Designing a small binder for heat shock protein 15

The surface our binder covers on bacterial heat shock protein 15 is a short helix, rich in alanine and serine, together with the loops and strand beside it. Small, uncharged side chains fill the middle, while lysine, histidine and arginines stand around the rim.

Here is the target: MEPKLRIDKWLWAVRFFKTRSLATAAISAGHVELNGQKIKPSHRVQSGDIVKFRRGDFSMTCEVLTLQEKRVSAPIAQACYTETEESRLAREAGREQRAIDRIIDSGLRGEGRPDKHQRRALKTLKEQDN

And here is our starting design, a 93-residue minibinder: GEFEEVFDRFMDIMEDLDPDDYSEDELDEAVDRLLALLRGNSDDMFKFFSSFANTFGFGDDDDDDDDDELYYRFEAFANNPDIVREFIKYFLQ

Predicted structure:
């Protein structure tokens, strides 16, 4: 029988939410799922559970590795979970699309001062288009 | 739904604040943003407010089933920047 910890405390301890009150609010709003099910803030989590959460435009699905009870530094927090490959790929695809959208919205052809990295990245993407 | 979109906007406001290091100007801006949100979508914000009413002592412990009375408390909340400021500070804990 494995130990369990309240999910709102764990989400805060591993730094997914800035405060426990915000973690509790997000769970109550239905922005956190445990093993595919919506839950209450008092619901307990254990190692091996799959947590999916949303915080604004950011979302992640991860496996719980360590039941950390105290809020810890970022490196220690990152050791307490591992993001699923599907979640990582989805986040990277969304980031790339938002970066492209920002370049288009900036009116790149209308000049201004896009940094050279953004211009080079856009040109590279267009040249790699099949 | 609309409640989830309102909650997303609230979370956006809170993401701009660092619980350990925020200025009074940043807090004032957050208060103004939440006040605007409350006025712009009051039915969904009432549902949001209702989910936290017990935490802030706006309702009874019993079934306070008179939505009209809770709505009065919500309007007092939405029209008082000092109360909104304390609401935001609660979530910075």
């Amino acid at each position: 029988m494995e130990p369990k910890l309240r999910i709102d405390k764990w989400l805060w301890a591993v730094r997914f939410f800035k405060t426990r009150s915000l973690a509790t609010a997000a769970i109550s709003a239905g922005h956190v799922e445990l093993n595919g099910q919506k839950i209450k803030p008092s619901h307990r989590v254990q190692s091996g559970d799959i947590v999916k959460f949303r915080r604004g435009d950011f979302s992640m699905t991860c496996e719980v590795l360590t039941l950390q009870e105290k809020r810890v530094s970022a490196p220690i927090a990152q050791a307490c979970y591992t993001e699923t490959e599907e979640s990582r790929l989805a986040r990277e695809a969304g980031r790339e699309q938002r970066a492209i959208d920002r370049i288009i919205d900036s009116g790149l052809r209308g000049e201004g001062r896009p940094d050279k990295h953004q211009r080079r990245a856009l040109k590279t993407l267009k040249e790699q288009d099949n | 739904g609309e409640f989830e979109e309102v909650f997303d906007r609230f979370m956006d406001i809170m993401e701009d604040l660092d619980p350990d290091d925020y200025s009074e100007d940043e807090l004032d801006e957050a208060v103004d943003r939440l006040l605007a949100l409350l006025r712009g979508n009051s039915d969904d914000m009432f549902k949001f407010f209702s989910s936290f009413a017990n935490t802030f002592g706006f309702g009874d412990d019993d079934d306070d089933d008179d939505d009209d009375e809770l709505y009065y408390r919500f309007e007092a909340f939405a029209n008082n920047p000092d109360i909104v400021r304390e609401f935001i500070k609660y979530f910075l804990q």

All the structures and binding effects that follow are computed, with nothing measured, so they may be mistaken.

At the start, the binder's first helix lays F3, F7, M11 and M14 across the target, and its E4, D8 and E15 form salt bridges with the target's R54 and R55. The binder's third and fifth helices come in alongside. A script picks the substitutions, and each variant is built on and compared with the baseline, meaning the best design so far.

P19T/Y90N is predicted to weaken binding greatly. In the baseline, the binder's loop residue P19 rests against the target's K18 and T19, and its Y90 lies against the target's S21. The variant cannot be placed reliably, so we have no new contacts to read. Losing the proline may loosen the loop, and asparagine offers less surface than tyrosine, but we cannot separate the two effects.

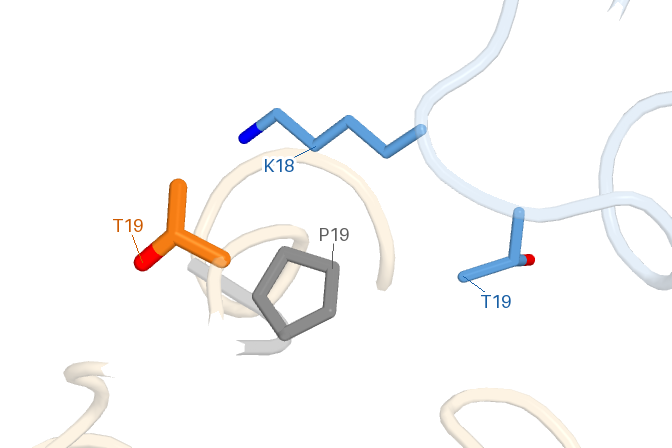
P19T beside the target's K18 and T19, with the variant laid onto the earlier pose, the old side chain gray, the new one orange and target residues blue. Dashes in these pictures mark polar contacts in a single prediction; the discussion ignores those that don't recur across predictions.

Variant F3L/F7I gives a large loss in predicted affinity. The binder's F3 covers the target's A29, while F7 spreads over A25, A26, A29 and H31. With both replaced, the binding arrangement becomes uncertain. Alanines leave a shallow surface, and smaller, branched side chains may cover it less well than broad rings.

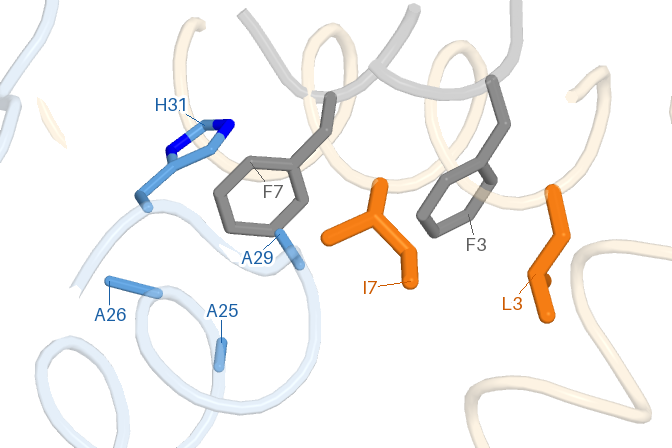
F7I and F3L with the target's A25, A26, A29 and H31.

F52W/F91Y/Q93T yields what is expected to be a looser binder. The binder's F52 sits on the target's A25. Its F91 contacts the target's S21, L22 and A25 and makes a backbone hydrogen bond to T19, while the binder's terminal Q93 only grazes the surface. No dependable model of the new complex emerges. Both phenylalanines give way to larger rings, so crowding is one possibility.

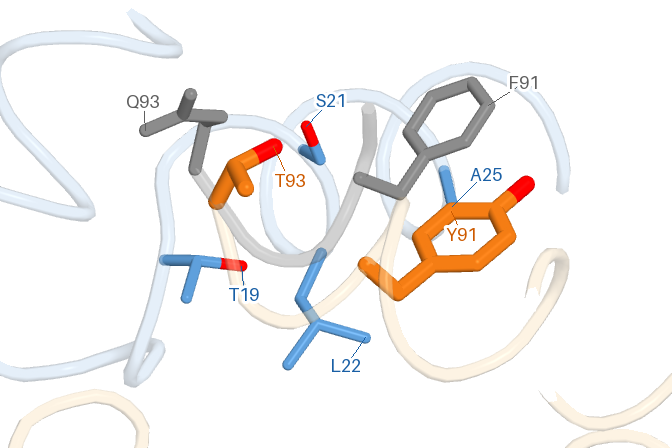
F91Y and Q93T with the target's T19, S21, L22 and A25.

For M14S/F52R, the computed verdict is a large loss. The binder's M14 and F52 provide nonpolar cover for the target's L22 and A25, respectively, and the variant finds no clear position. Serine is probably too short to do methionine's job, and arginine brings a charge to a spot with no obvious partner for it.

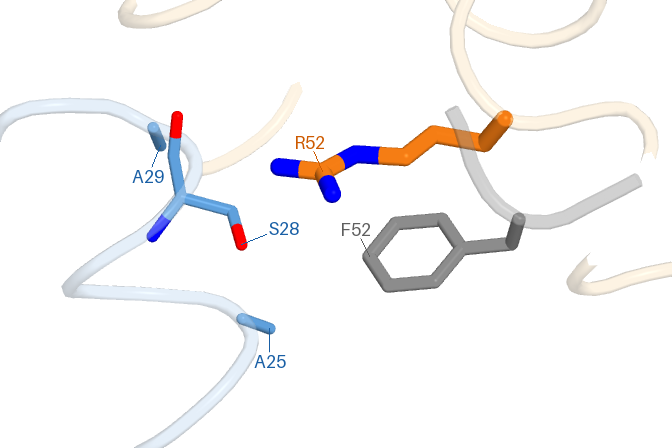
F52R near the target's A25, S28 and A29, with the variant laid onto the earlier pose.

E15W/F91E/Q93F sharply weakens modelled binding, and the placement is again unreliable. The binder's E15 has a salt bridge with the target's R55 and a backbone hydrogen bond to K18. Tryptophan cannot make that salt bridge, and glutamate at binder position 91 would put a charge beside the target's greasy L22. Either could hurt, and the effect of replacing the peripheral Q93 is unknown.

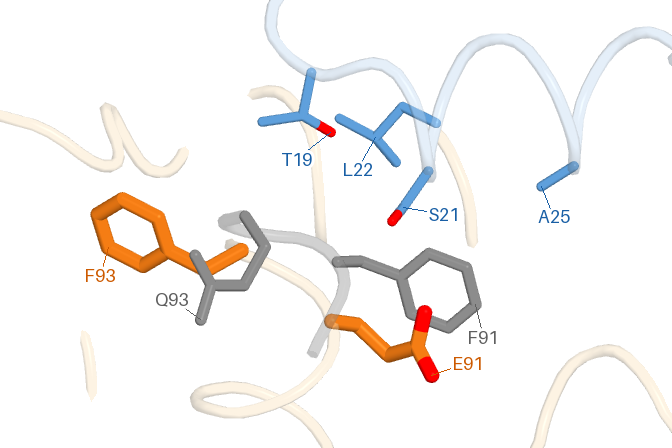
F91E and Q93F near the target's T19, S21, L22 and A25, with the variant laid onto the earlier pose.

With F3R/L92I, predicted affinity falls steeply, leaving no trustworthy arrangement to inspect. The binder's F3 lies on the target's A29, whereas its L92 only brushes the target's T19. Trading a ring for a charge at position 3 looks the likelier cause, though isoleucine could also disturb the binder's fifth helix.

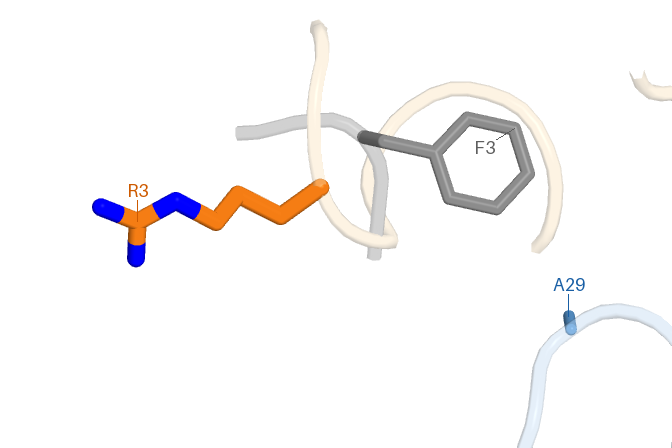
F3R beside the target's A29.

F48V/F91M yields a binder predicted to be tighter. Binder position 48 has no lasting target contact before or after. M91 keeps the backbone hydrogen bond to the target's T19 and the contacts with S21 and L22, but gives up A25. Elsewhere, the binder's E4 gains a hydrogen bond to the target's H31, and the binder's T55 settles against the target's S28 with a hydrogen bond. Perhaps the smaller side chains let the helices seat differently. Both substitutions enter the baseline.

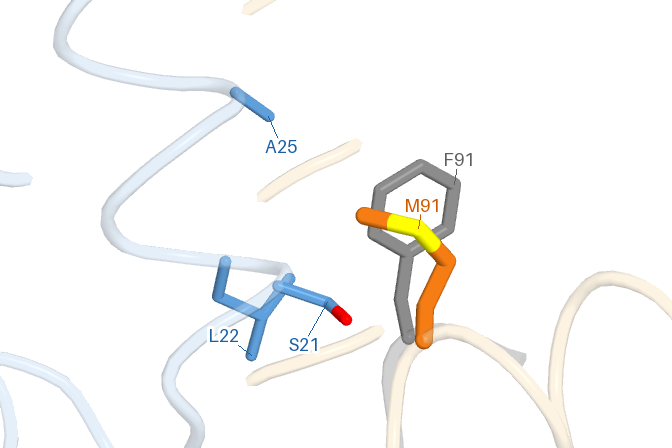
F91M with the target's S21, L22 and A25.

On F52D, the computed verdict is a loss. Where phenylalanine covers the target's A25, aspartate merely skims S28. The binder's E4 also loses its hydrogen bond to the target's H31, and its T55 loses hold of S28. This substitution comes alone, so it gives us direct evidence that a short, charged side chain suits position 52 poorly, presumably because it leaves a nonpolar patch uncovered.

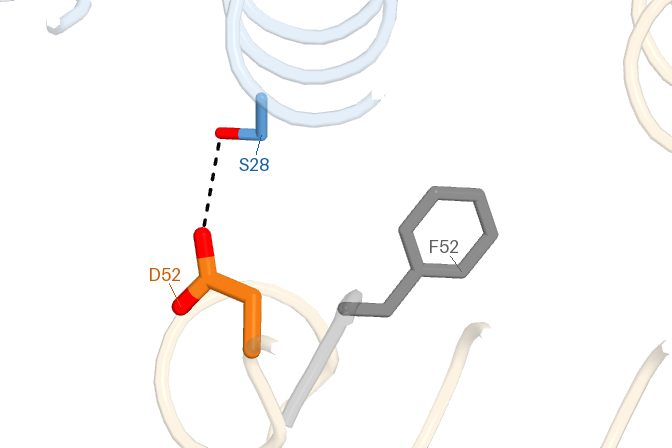
F52D beside the target's S28, with the old binder laid onto the new pose.

E4K/M91Y is expected to weaken binding severely, and we get no reliable view of its interface. The binder's E4 engages the target's H31 and R54, so lysine would turn an attraction to that arginine into a repulsion. Tyrosine also replaces the flexible M91 against the target's S21 and L22 with a rigid, polar-tipped ring. Both may contribute.

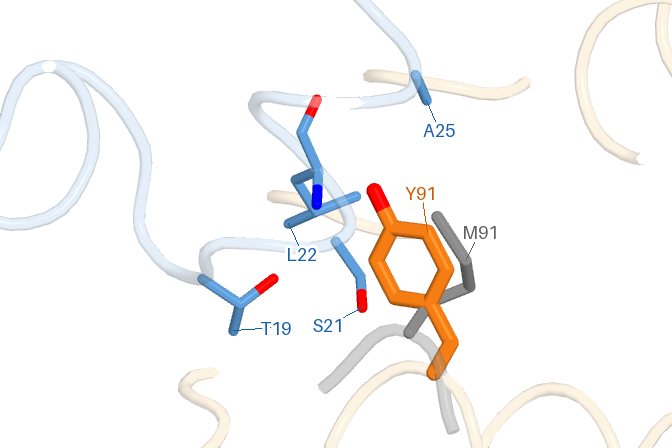
M91Y near the target's T19, S21, L22 and A25, with the variant laid onto the earlier pose.

Variant F3L/E4I/F7L brings a heavy loss in predicted affinity, with its position on the target unresolved. It removes both rings over the target's alanines, along with the acid that reaches the target's H31 and R54. This echoes F3L/F7I, although the shared F3L means we cannot blame binder position 7 alone.

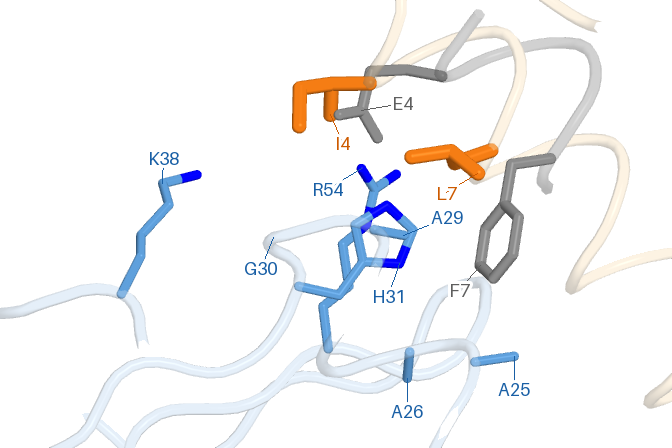
F7L and E4I with target residues including A25, A26, A29, H31 and R54.

F7W/M11L yields a binder modelled as about equal to the baseline. W7 covers the target's A25, A26, A29 and H31, just as F7 does, which fits the idea that a broad ring suits this patch. L11 touches the target's R55 in place of methionine's partners, F17 and L22. The two changes could be neutral or could offset each other, and neither is kept.

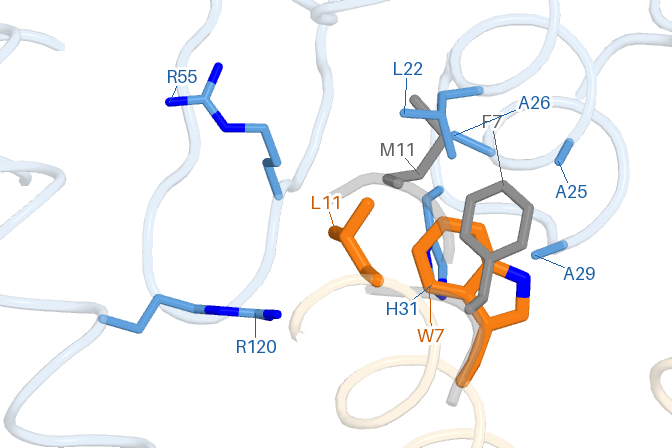
F7W and M11L with target residues including L22, A25, A26, A29, H31 and R55.

For E4D, the computed verdict is a large gain. Aspartate makes the same hydrogen bond to the target's H31 and the same salt bridge with R54 as glutamate, so the contacts alone don't explain it. A side chain one carbon shorter may fit the gap better, or give up less freedom on binding. D4 joins the baseline.

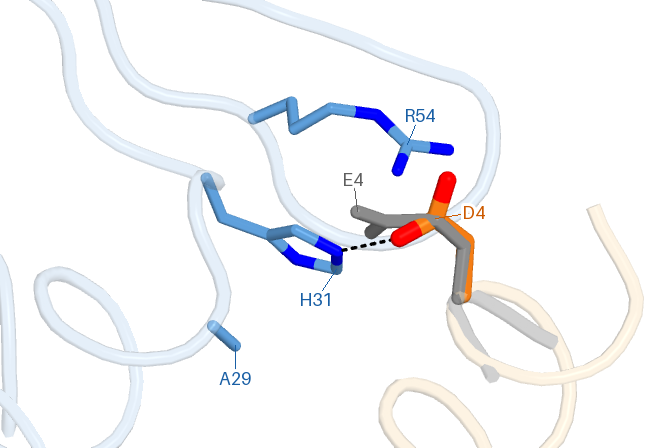
E4D with the target's A29, H31 and R54, with the old binder laid onto the new pose.

Y90H/M91Y/L92V greatly weakens predicted binding, and the complex cannot be modelled with confidence. The binder's Y90 and L92 have only glancing contact with the target, while M91 sits against the target's T19, S21 and L22. Tyrosine at 91 has now appeared in three losing variants. Its hydroxyl may fit badly there, but it has always come with other substitutions.

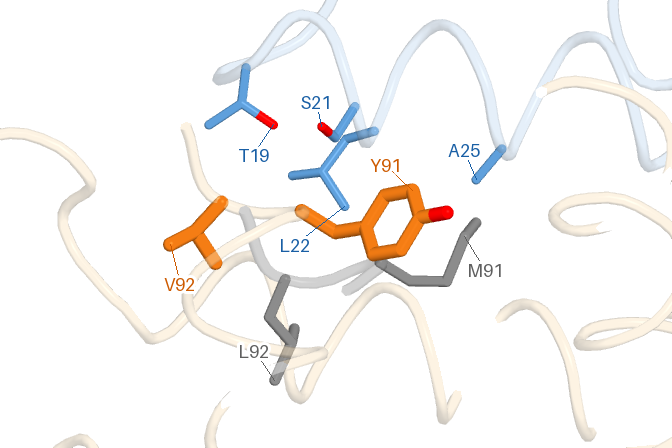
M91Y and L92V with the target's T19, S21, L22 and A25.

With D4Y/P19D, we see a large drop in predicted affinity. Y4 lies against the target's G30, H31 and R54, but without aspartate's hydrogen bond and salt bridge. The binder's D19 still touches the target's K18 and loses the proline's contact with T19. A new salt bridge from the binder's D12 to the target's R55 does not rescue the variant. This suggests that touching the rim is no substitute for pairing with its polar groups, though the loop change may share the blame.

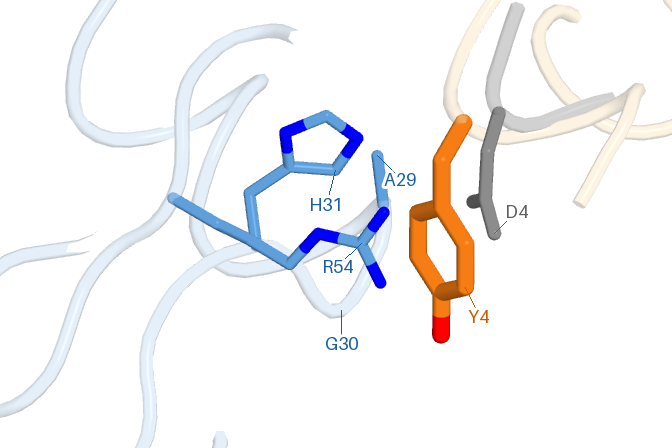
D4Y with the target's A29, G30, H31 and R54.

F52L/M91V yields a binder expected to match the baseline, more or less. L52 adds the target's S21 and T24 to its contact with A25, and V91 preserves methionine's contacts. Meanwhile, the binder's L17 loses a backbone hydrogen bond to the target's K18, and its T55 leaves the target's S28. Both positions seem to tolerate smaller nonpolar residues, but the baseline stays as it is.

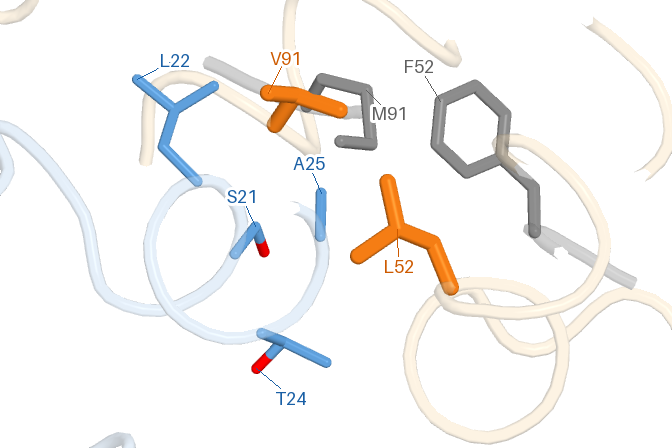
M91V and F52L with the target's S21, L22, T24 and A25.

For S51M/A78K, the computed verdict is a gain. The binder's S51 scarcely reaches the target's S28 and A29, whereas methionine lies against both and extends to A25. Binder position 78 makes no stable target contact with either side chain. The added nonpolar coverage is the natural explanation, although an indirect effect of lysine remains possible. We carry both forward.

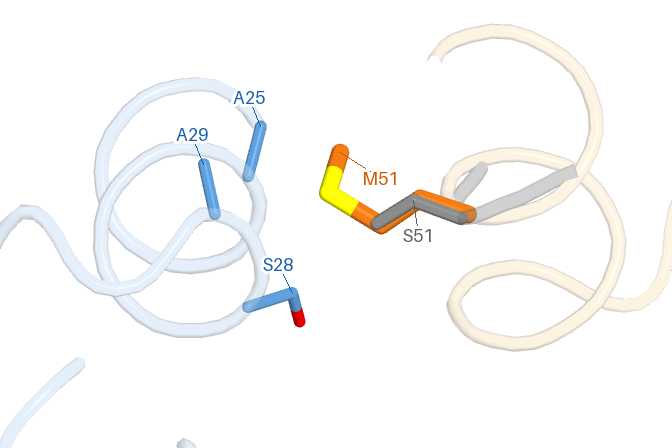
S51M with the target's A25, S28 and A29, with the old binder laid onto the new pose.

S23T/D44A/F52L is predicted to strengthen binding. Binder positions 23 and 44 have no persistent contact with the target in either form, and L52 rests on the target's A25 as phenylalanine does. The binder's D8 gains a hydrogen bond to the backbone of the target's G56, while its M51 slips off A25. These shifts don't reveal which substitution helps, and all three enter the baseline.

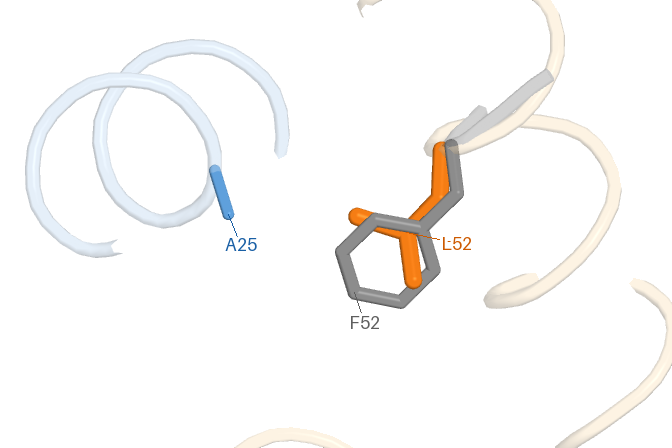
F52L beside the target's A25.

Variant D16A/Y90K comes out roughly level in predicted affinity. Binder position 16 stays out of steady contact, and K90 grazes the target's S21 as tyrosine does. The binder's D4 regains a salt bridge to the target's R54 that had lapsed in the baseline, and its M11 and D12 engage R55, while D8 loses its close fit against the target's G56. The tyrosine at 90 appears dispensable here, but the variant is not adopted.

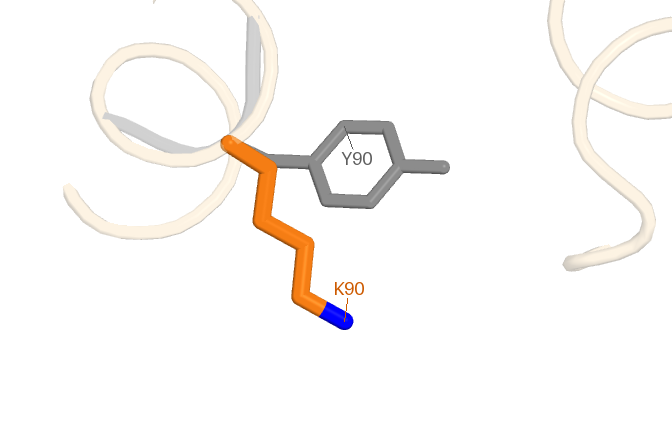
Y90K, with no target residue close enough to be drawn.

The best design overall therefore carries E4D/S23T/D44A/F48V/S51M/F52L/A78K/F91M. It is predicted to bind far better than the start, and its interface is modelled with confidence.

Here is its sequence: GEFDEVFDRFMDIMEDLDPDDYTEDELDEAVDRLLALLRGNSDAMFKVFSMLANTFGFGDDDDDDDDDELYYRFEAFKNNPDIVREFIKYMLQ

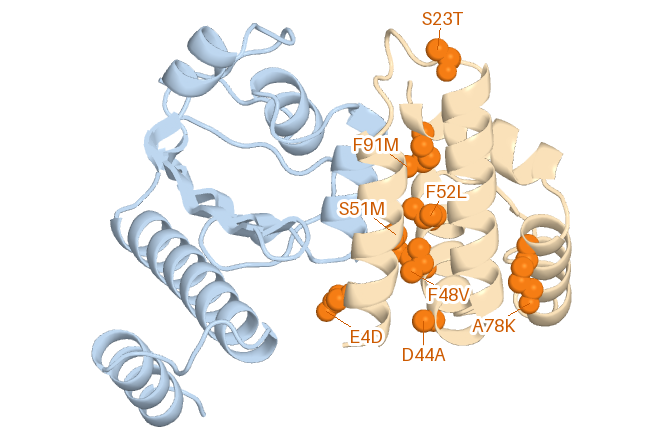
The whole final complex, with the target pale blue, the binder pale orange and the side chains that differ from the start as orange spheres.

So what does this target want? Over the middle, the predictions favor nonpolar cover. That means aromatic rings at binder positions 3 and 7 over the target's A29 and neighboring alanines, methionines at 11 and 14 against L22, methionine at 51 beside S28 and A29, and leucine or phenylalanine at 52 on A25. Binder position 91, against the target's S21 and L22, suits methionine and appears to tolerate valine. The binder's P19, T55 and F56 complete the final interface, although the last two are never varied.

Around the rim, the predictions favor acids: above all aspartate at binder position 4 by the target's H31, with D8 facing the target's R54 and E15 facing R55. They argue against a charge at binder position 52. More tentatively, since these substitutions come in combinations, they argue against charge at 3 or 91, tyrosine at 91, giving up the rings at 3 and 7, replacing the proline at 19, and removing the acid at 4.